Mutating a minibinder against a NatK-like kinase domain

The target, a Bacillota protein containing a sensor histidine kinase NatK-like C-terminal domain: MLESTIKVDDELALKYLQDIMGKMEIIDVLSTSNMYLNYLIHSKVEKIKSLNIDLTCGFKNTLDFLNLFELTTILGNLIDNAIEAQKYVEKKRFIKLSTIKKADRVRLIIENSCNIEEIHMDNQKLITSKEDKENHGIGFNRVCEVVKEKNGIITRTVNHKIFTVEIVLPIES

The starting minibinder: MREEEAKKILKEYLKDKFGIDNFKVVYRRKDSLVYLYAYTKDYRTEIVIKDSDDPDYDALKSALRVLKPRRR

The two are predicted to dock like this:
């Protein structure tokens, strides 16, 4: 049973979480000690399963140092982007989430299958405004702002078949 | 952040991580962020970090080393 030290808005959110958990069958999704992380992942599972995407989670750090806004903004938007990237992937769709603490930093990795024709853009081609719009949507910009405020680093690496986002965040300010 | 210093750090990082030294690097600044883009024939990498007038380059290098080397 969750504690009752929550404010009114937090109380409503807690009720919503409890209702969801009470109505759902046990699902094969990693359950961690961070209930906000668990809720966030569970909220994406139905869509991920419906799209035949293999989801793998390895949270060696449960991201407790992130508040709800930071966690939702980072993971929520990145998972949504990973789902959208499956559009032209016909088989062996996957999303892999992992975290690990290294010294005074946490590395968050999200990898997903994709099918990108345009990586291959001429090696002479610089970043275009059209490509920027597709790769820097509102969701990714919000992630960048949170990472900036936390003095972190975010990287995106893509080849024709795999899109990888890595975020490094300091734990102690 | 100075463009030449940022590109130098990125090139060293990419060589360490990917074992590659033949790539193009593009530097951009926007909204208090620095964007570094590296292109090879096989992939594209974007690195985004907070912009600063007095950056701690050693701290940046240290943070970048947390990112694991990639396998081919």
């Amino acid at each position: 049973m969750l504690e009752s030290t929550i404010k009114v808005d937090d109380e409503l959110a807690l009720k919503y979480l409890q209702d969801i958990m009470g109505k759902m069958e046990i699902i094969d999704v990693l359950s961690t000690s961070n209930m906000y992380l668990n809720y966030l992942i569970h909220s994406k599972v139905e869509k991920i399963k419906s799209l035949n995407i293999d989801l793998t989670c390895g949270f060696k750090n449960t991201l407790d140092f992130l508040n709800l806004f930071e966690l939702t903004t980072i993971l929520g938007n990145l998972i949504d982007n990973a789902i959208e990237a499956q559009k032209y992937v016909e088989k062996k769709r996957f999303i892999k989430l992992s975290t690990i603490k290294k010294a005074d930093r946490v590395r968050l990795i999200i990898e997903n299958s994709c099918n990108i024709e345009e990586i291959h853009m001429d090696n002479q081609k610089l970043i275009t405004s059209k490509e920027d719009k597709e790769n820097h949507g509102i969701g990714f910009n919000r992630v960048c702002e949170v990472v900036k405020e936390k003095n972190g680093i975010i990287t995106r690496t893509v080849n024709h078949k795999i899109f990888t986002v890595e975020i490094v965040l300091p734990i102690e300010s | 952040m100075r463009e030449e210093e940022a590109k130098k750090i990125l090139k060293e990082y990419l060589k360490d991580k990917f074992g590659i030294d033949n790539f193009k690097v593009v530097y951009r600044r926007k909204d208090s962020l620095v964007y570094l883009y590296a292109y090879t024939k096989d992939y594209r990498t974007e690195i985004v970090i907070k912009d600063s007038d007095d950056p701690d380059y050693d701290a940046l290098k240290s943070a970048l080393r947390v990112l694991k080397p990639r396998r081919r």

The binder's third strand pairs with the target strand running from I153 to V158. Its second helix lies on the neighbouring sheet near the target's R105, R107 and V168, and a target helix bearing C144 and K148 borders the site. Residues numbered up to 72 are the binder's, and higher numbers are the target's.

All structures and shifts in binding here come from computation, with no experiment to confirm them. Each step is compared with the parent sequence, the best design so far.

What does S32I do to the starting design? Predicted affinity falls sharply. The loop serine only grazes the target's K148, and with isoleucine the binder cannot be placed reliably. The loop may not accommodate a bulky, branched residue here.

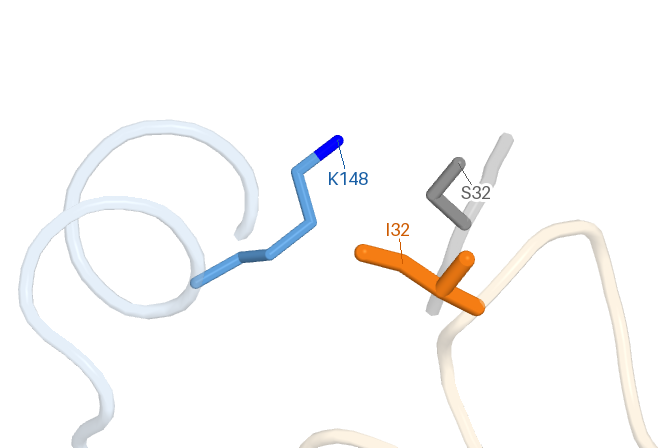
S32I near K148, with the old side chain gray, the new one orange and target residues blue. Only one of the repeated predictions is pictured each time, with dashes for its possible hydrogen bonds; the discussion ignores those that don't recur across predictions.

How does T40N/R44H compare? It ranks about the same and is not kept. Neither residue at loop position 40 holds a lasting contact. In the third strand, H44 packs against I127 instead of V158 but retains the backbone hydrogen bond to V158, which may be why little changes.

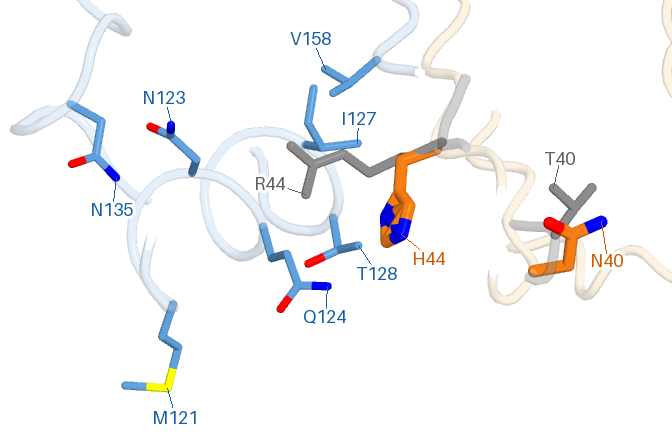
T40N/R44H with target residues including M121, I127 and V158.

What follows from P69I, just past the second helix? The modelled interaction gets stronger. Proline makes no persistent contact, whereas isoleucine rests against K102 and forms a backbone hydrogen bond to R107. A freer backbone and a nonpolar surface for the lysine's carbon chain probably both help. This becomes the parent sequence.

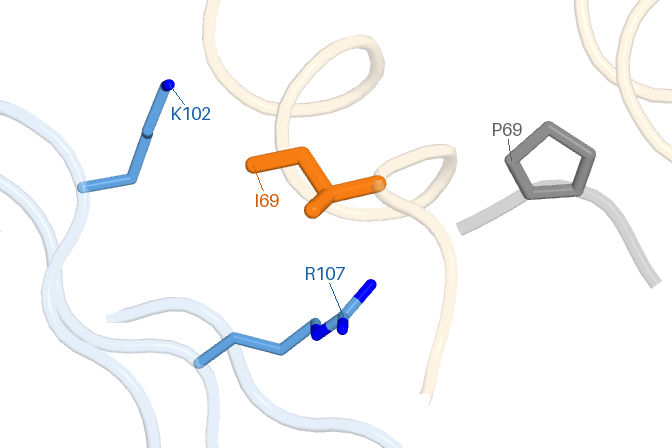
P69I beside K102 and R107, with the old binder laid onto the new pose.

Where does K50P/R71I rank? Far lower. K50, in the third strand, loses its packing with K148 and its hydrogen bond to N151, which proline merely leans on. In the tail, R71 gives up I109 and a salt bridge to E111. The binder shifts, and either mutation could be responsible.

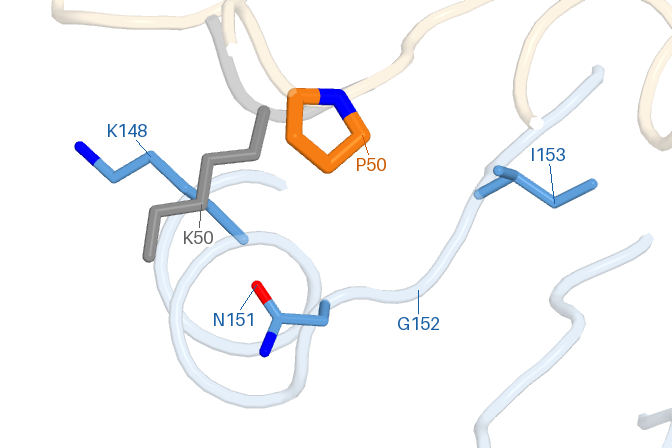
K50P with K148, N151, G152 and I153.

What is the effect of the loop mutations D31E/Y43L? The modelled interaction gets much weaker. E31 keeps the backbone hydrogen bond to K148, and L43 touches T157 as well as N159. However, the binder moves, losing the K17 salt bridge to E166 and V48's packing on C144. This step alone cannot separate the mutations.

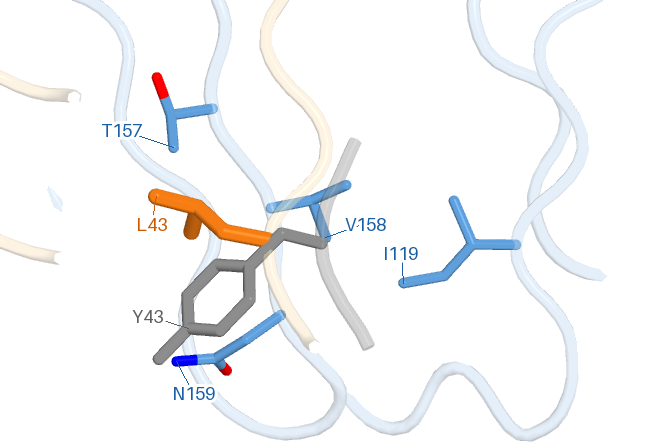
Y43L with I119, T157, V158 and N159.

How does D42S fare? Predicted affinity drops steeply. The loop aspartate hydrogen-bonds to H160, while the shorter, uncharged serine only brushes V158, N159 and H160. Contacts from the binder's L60 and A63 also disappear, suggesting that the aspartate helps seat the whole binder.

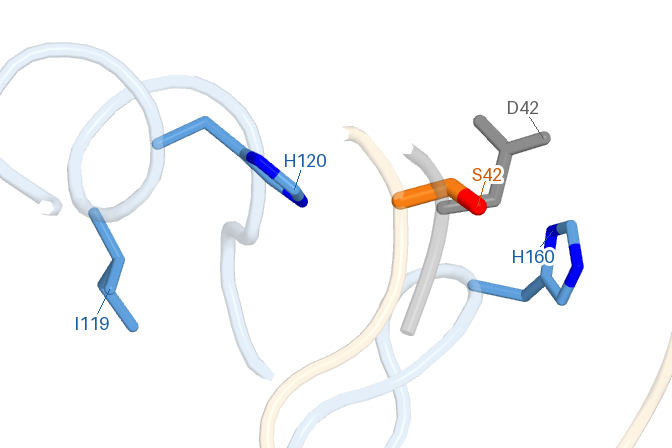
D42S near I119, H120 and H160.

And D31E by itself? It ranks far lower, so this mutation is enough for a loss like that of D31E/Y43L. The charge and the backbone bond to K148 survive, yet the binder shifts, parting V48 from C144 and L60 from I153. The local contacts do not explain why.

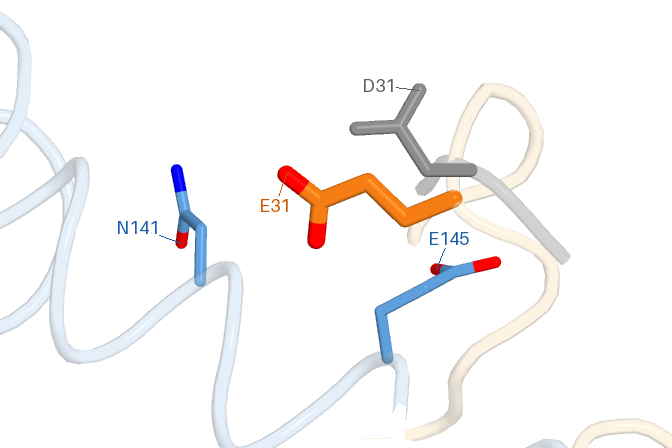
D31E near N141 and E145.

What happens with Y43I/S62A? Predicted affinity rises, and both mutations join the parent sequence. Isoleucine lies against N159 as tyrosine does, and position 62 in the second helix only skims R105 either way. Alanine generally favors helices, but the contacts show no clear cause, and neither mutation can be credited alone.

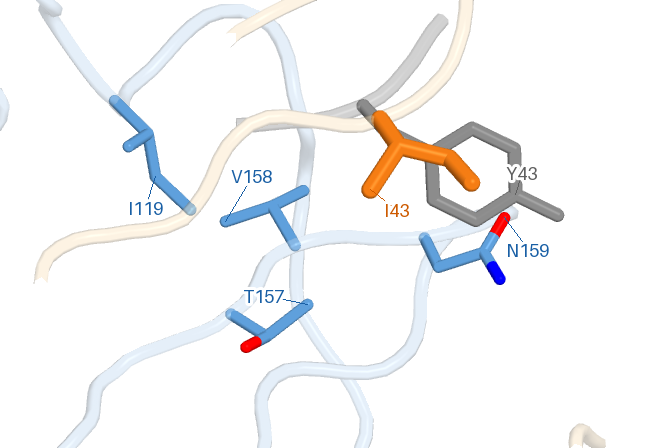
Y43I with I119, T157, V158 and N159.

How does R44L change things? The modelled interaction gets weaker. Leucine preserves the strand pairing with V158 and packs on I119, but loses arginine's hydrogen bond to the I119 backbone and its contact with M121. Since histidine is tolerated in T40N/R44H, this position may prefer a polar side chain.

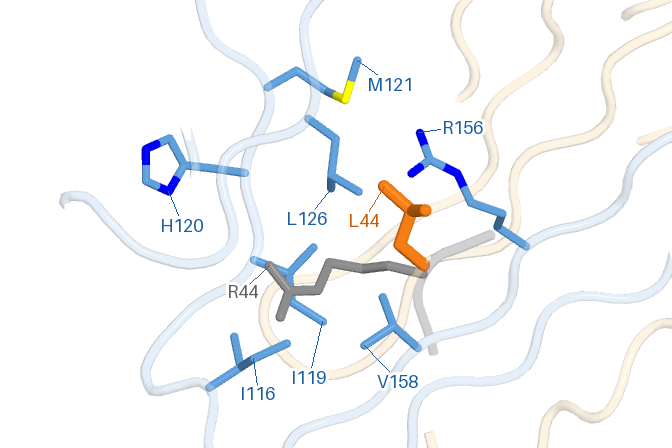
R44L among target residues including I119, M121 and V158.

What comes of D31F/I69V? The ranking is essentially unchanged, and the parent sequence stays. F31 loses the backbone bond to K148. V69 packs on K102 and bonds through its backbone to R107, which I69 only grazes in this comparison. The effects might offset each other, but bulk at position 31 seems an unlikely explanation for the D31E result.

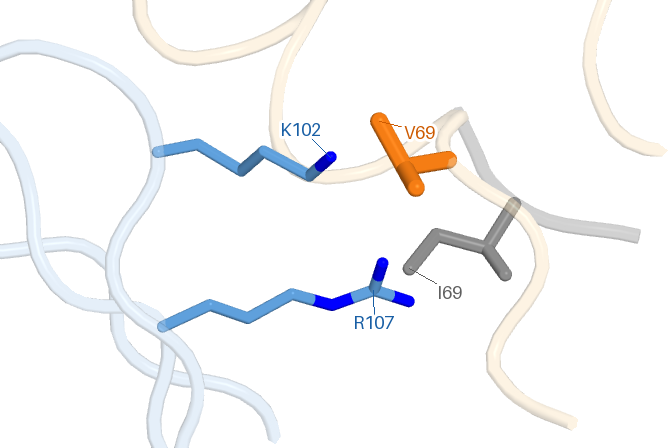
I69V beside K102 and R107.

What does L64W do in the second helix? Predicted affinity falls. Both side chains lie on I153, so the larger ring finds no new partner. It may fit less well, though the contacts leave the cause open.

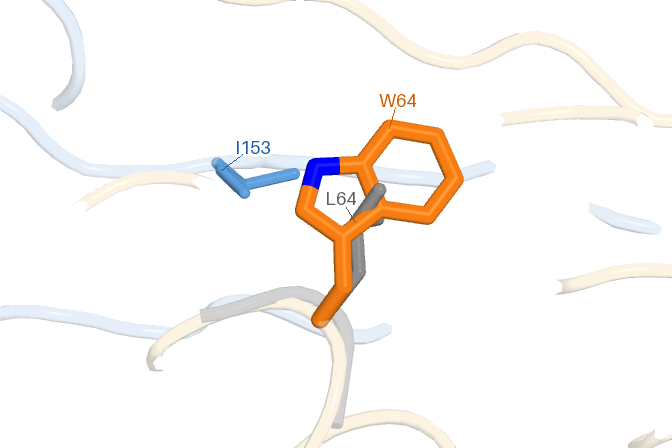
L64W beside I153.

What about its neighbour, A63H? The design ranks higher and becomes the parent sequence. Alanine touches I153 and V168. Histidine keeps these, reaches R105, G152 and P170, and hydrogen-bonds to R105 and the N151 backbone. A ring that can both pack and hydrogen-bond appears to suit this partly polar patch.

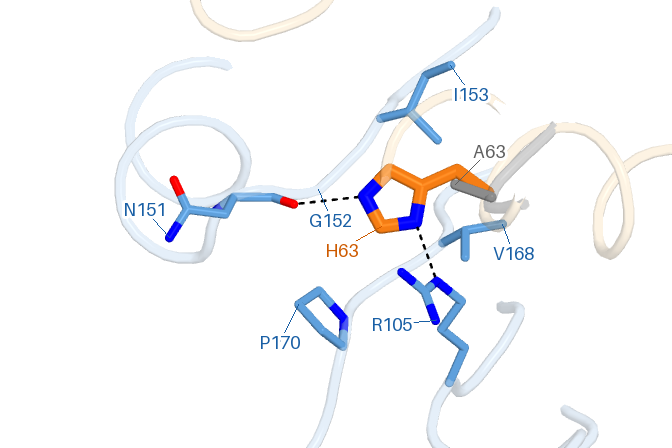
A63H among R105, N151, G152, I153, V168 and P170.

How does the first helix respond to F18M? The modelled interaction gets far weaker. Phenylalanine rests on T157, whereas methionine has no stable target contact. The binder shifts and K17 loses its salt bridge to E166, so the rigid ring may help hold this helix in position.

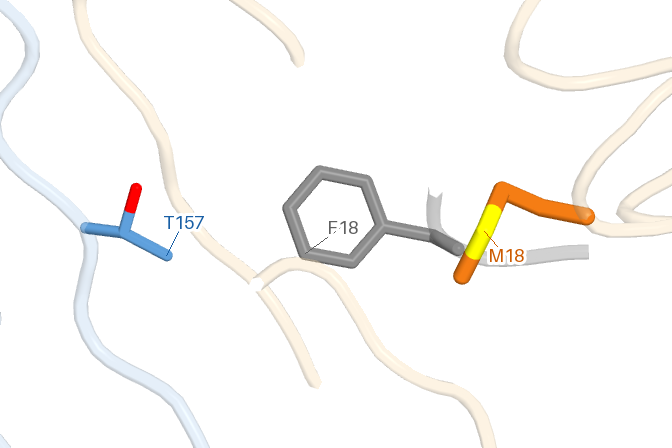
F18M beside T157.

What results from L67N/K68D at the end of the second helix? Predicted affinity falls a long way. L67 covers I153, E166 and V168 and makes a backbone bond to R107, while asparagine only packs on R107. K68 scarcely reaches R107, and aspartate makes no lasting contact despite its complementary charge. Lost nonpolar packing is a plausible cause, but the mutations are not tested separately.

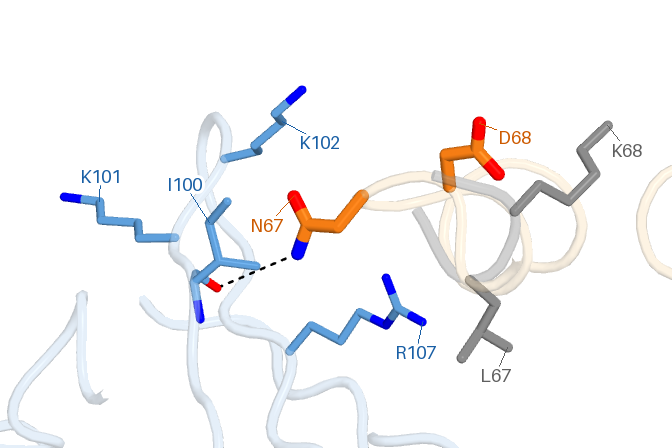
L67N/K68D near I100, K101, K102 and R107, with the old binder laid onto the new pose.

Where does Y37F, in the second strand, rank? Level with the parent sequence, which is retained. Without the hydroxyl, the ring trades a glancing contact with I127 for packing on M121 and L126, to no evident benefit.

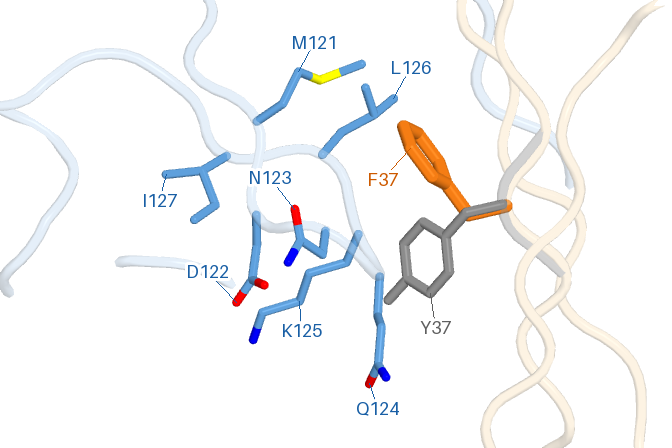
Y37F beside the target stretch from M121 to I127.

What does R28W do in the first strand? Predicted affinity holds about steady, and the mutation is not adopted. Arginine has no consistent partner, while tryptophan lies against K133. That contact, outside the main site, apparently adds little.

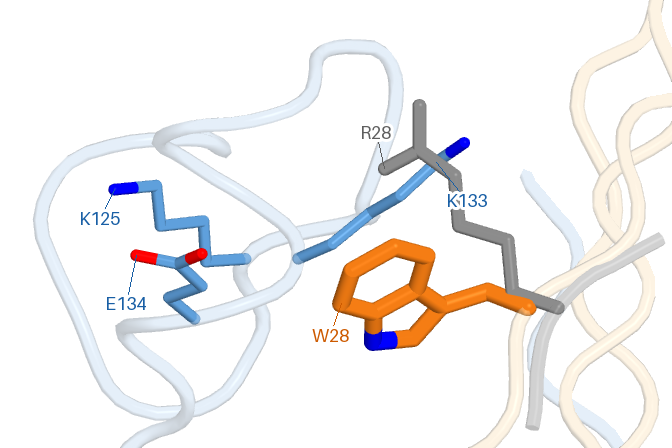
R28W near K125, K133 and E134.

The best design carries Y43I/S62A/A63H/P69I. It ranks far above the start, and its interface is predicted with confidence: MREEEAKKILKEYLKDKFGIDNFKVVYRRKDSLVYLYAYTKDIRTEIVIKDSDDPDYDALKAHLRVLKIRRR

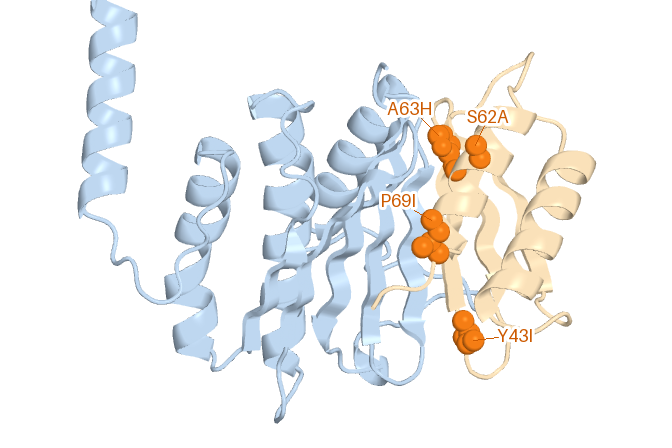
The final complex, with the target pale blue, the binder pale orange and side chains that differ from the start as orange spheres.

The predictions favor a binder whose residues 44, 46 and 48 pair by their backbones with the target's V158, R156 and I154, supported by a salt bridge from E46 to R156. Nonpolar side chains at 47, 49, 64 and 67 cover the target's I153, with L67 extending to V168. Histidine at 63 suits the patch around R105 and N151, and isoleucine, or perhaps valine, suits 69 beside K102.

Around this core, the models favor an aromatic ring at 18, aspartate at 42 and a polar residue at 44, preferably arginine. K50, L67 and R71 are best retained, although each is changed only as part of a pair. They disfavor isoleucine at 32, glutamate at 31 and tryptophan at 64, and show no gain from extra peripheral packing at 28 or 37.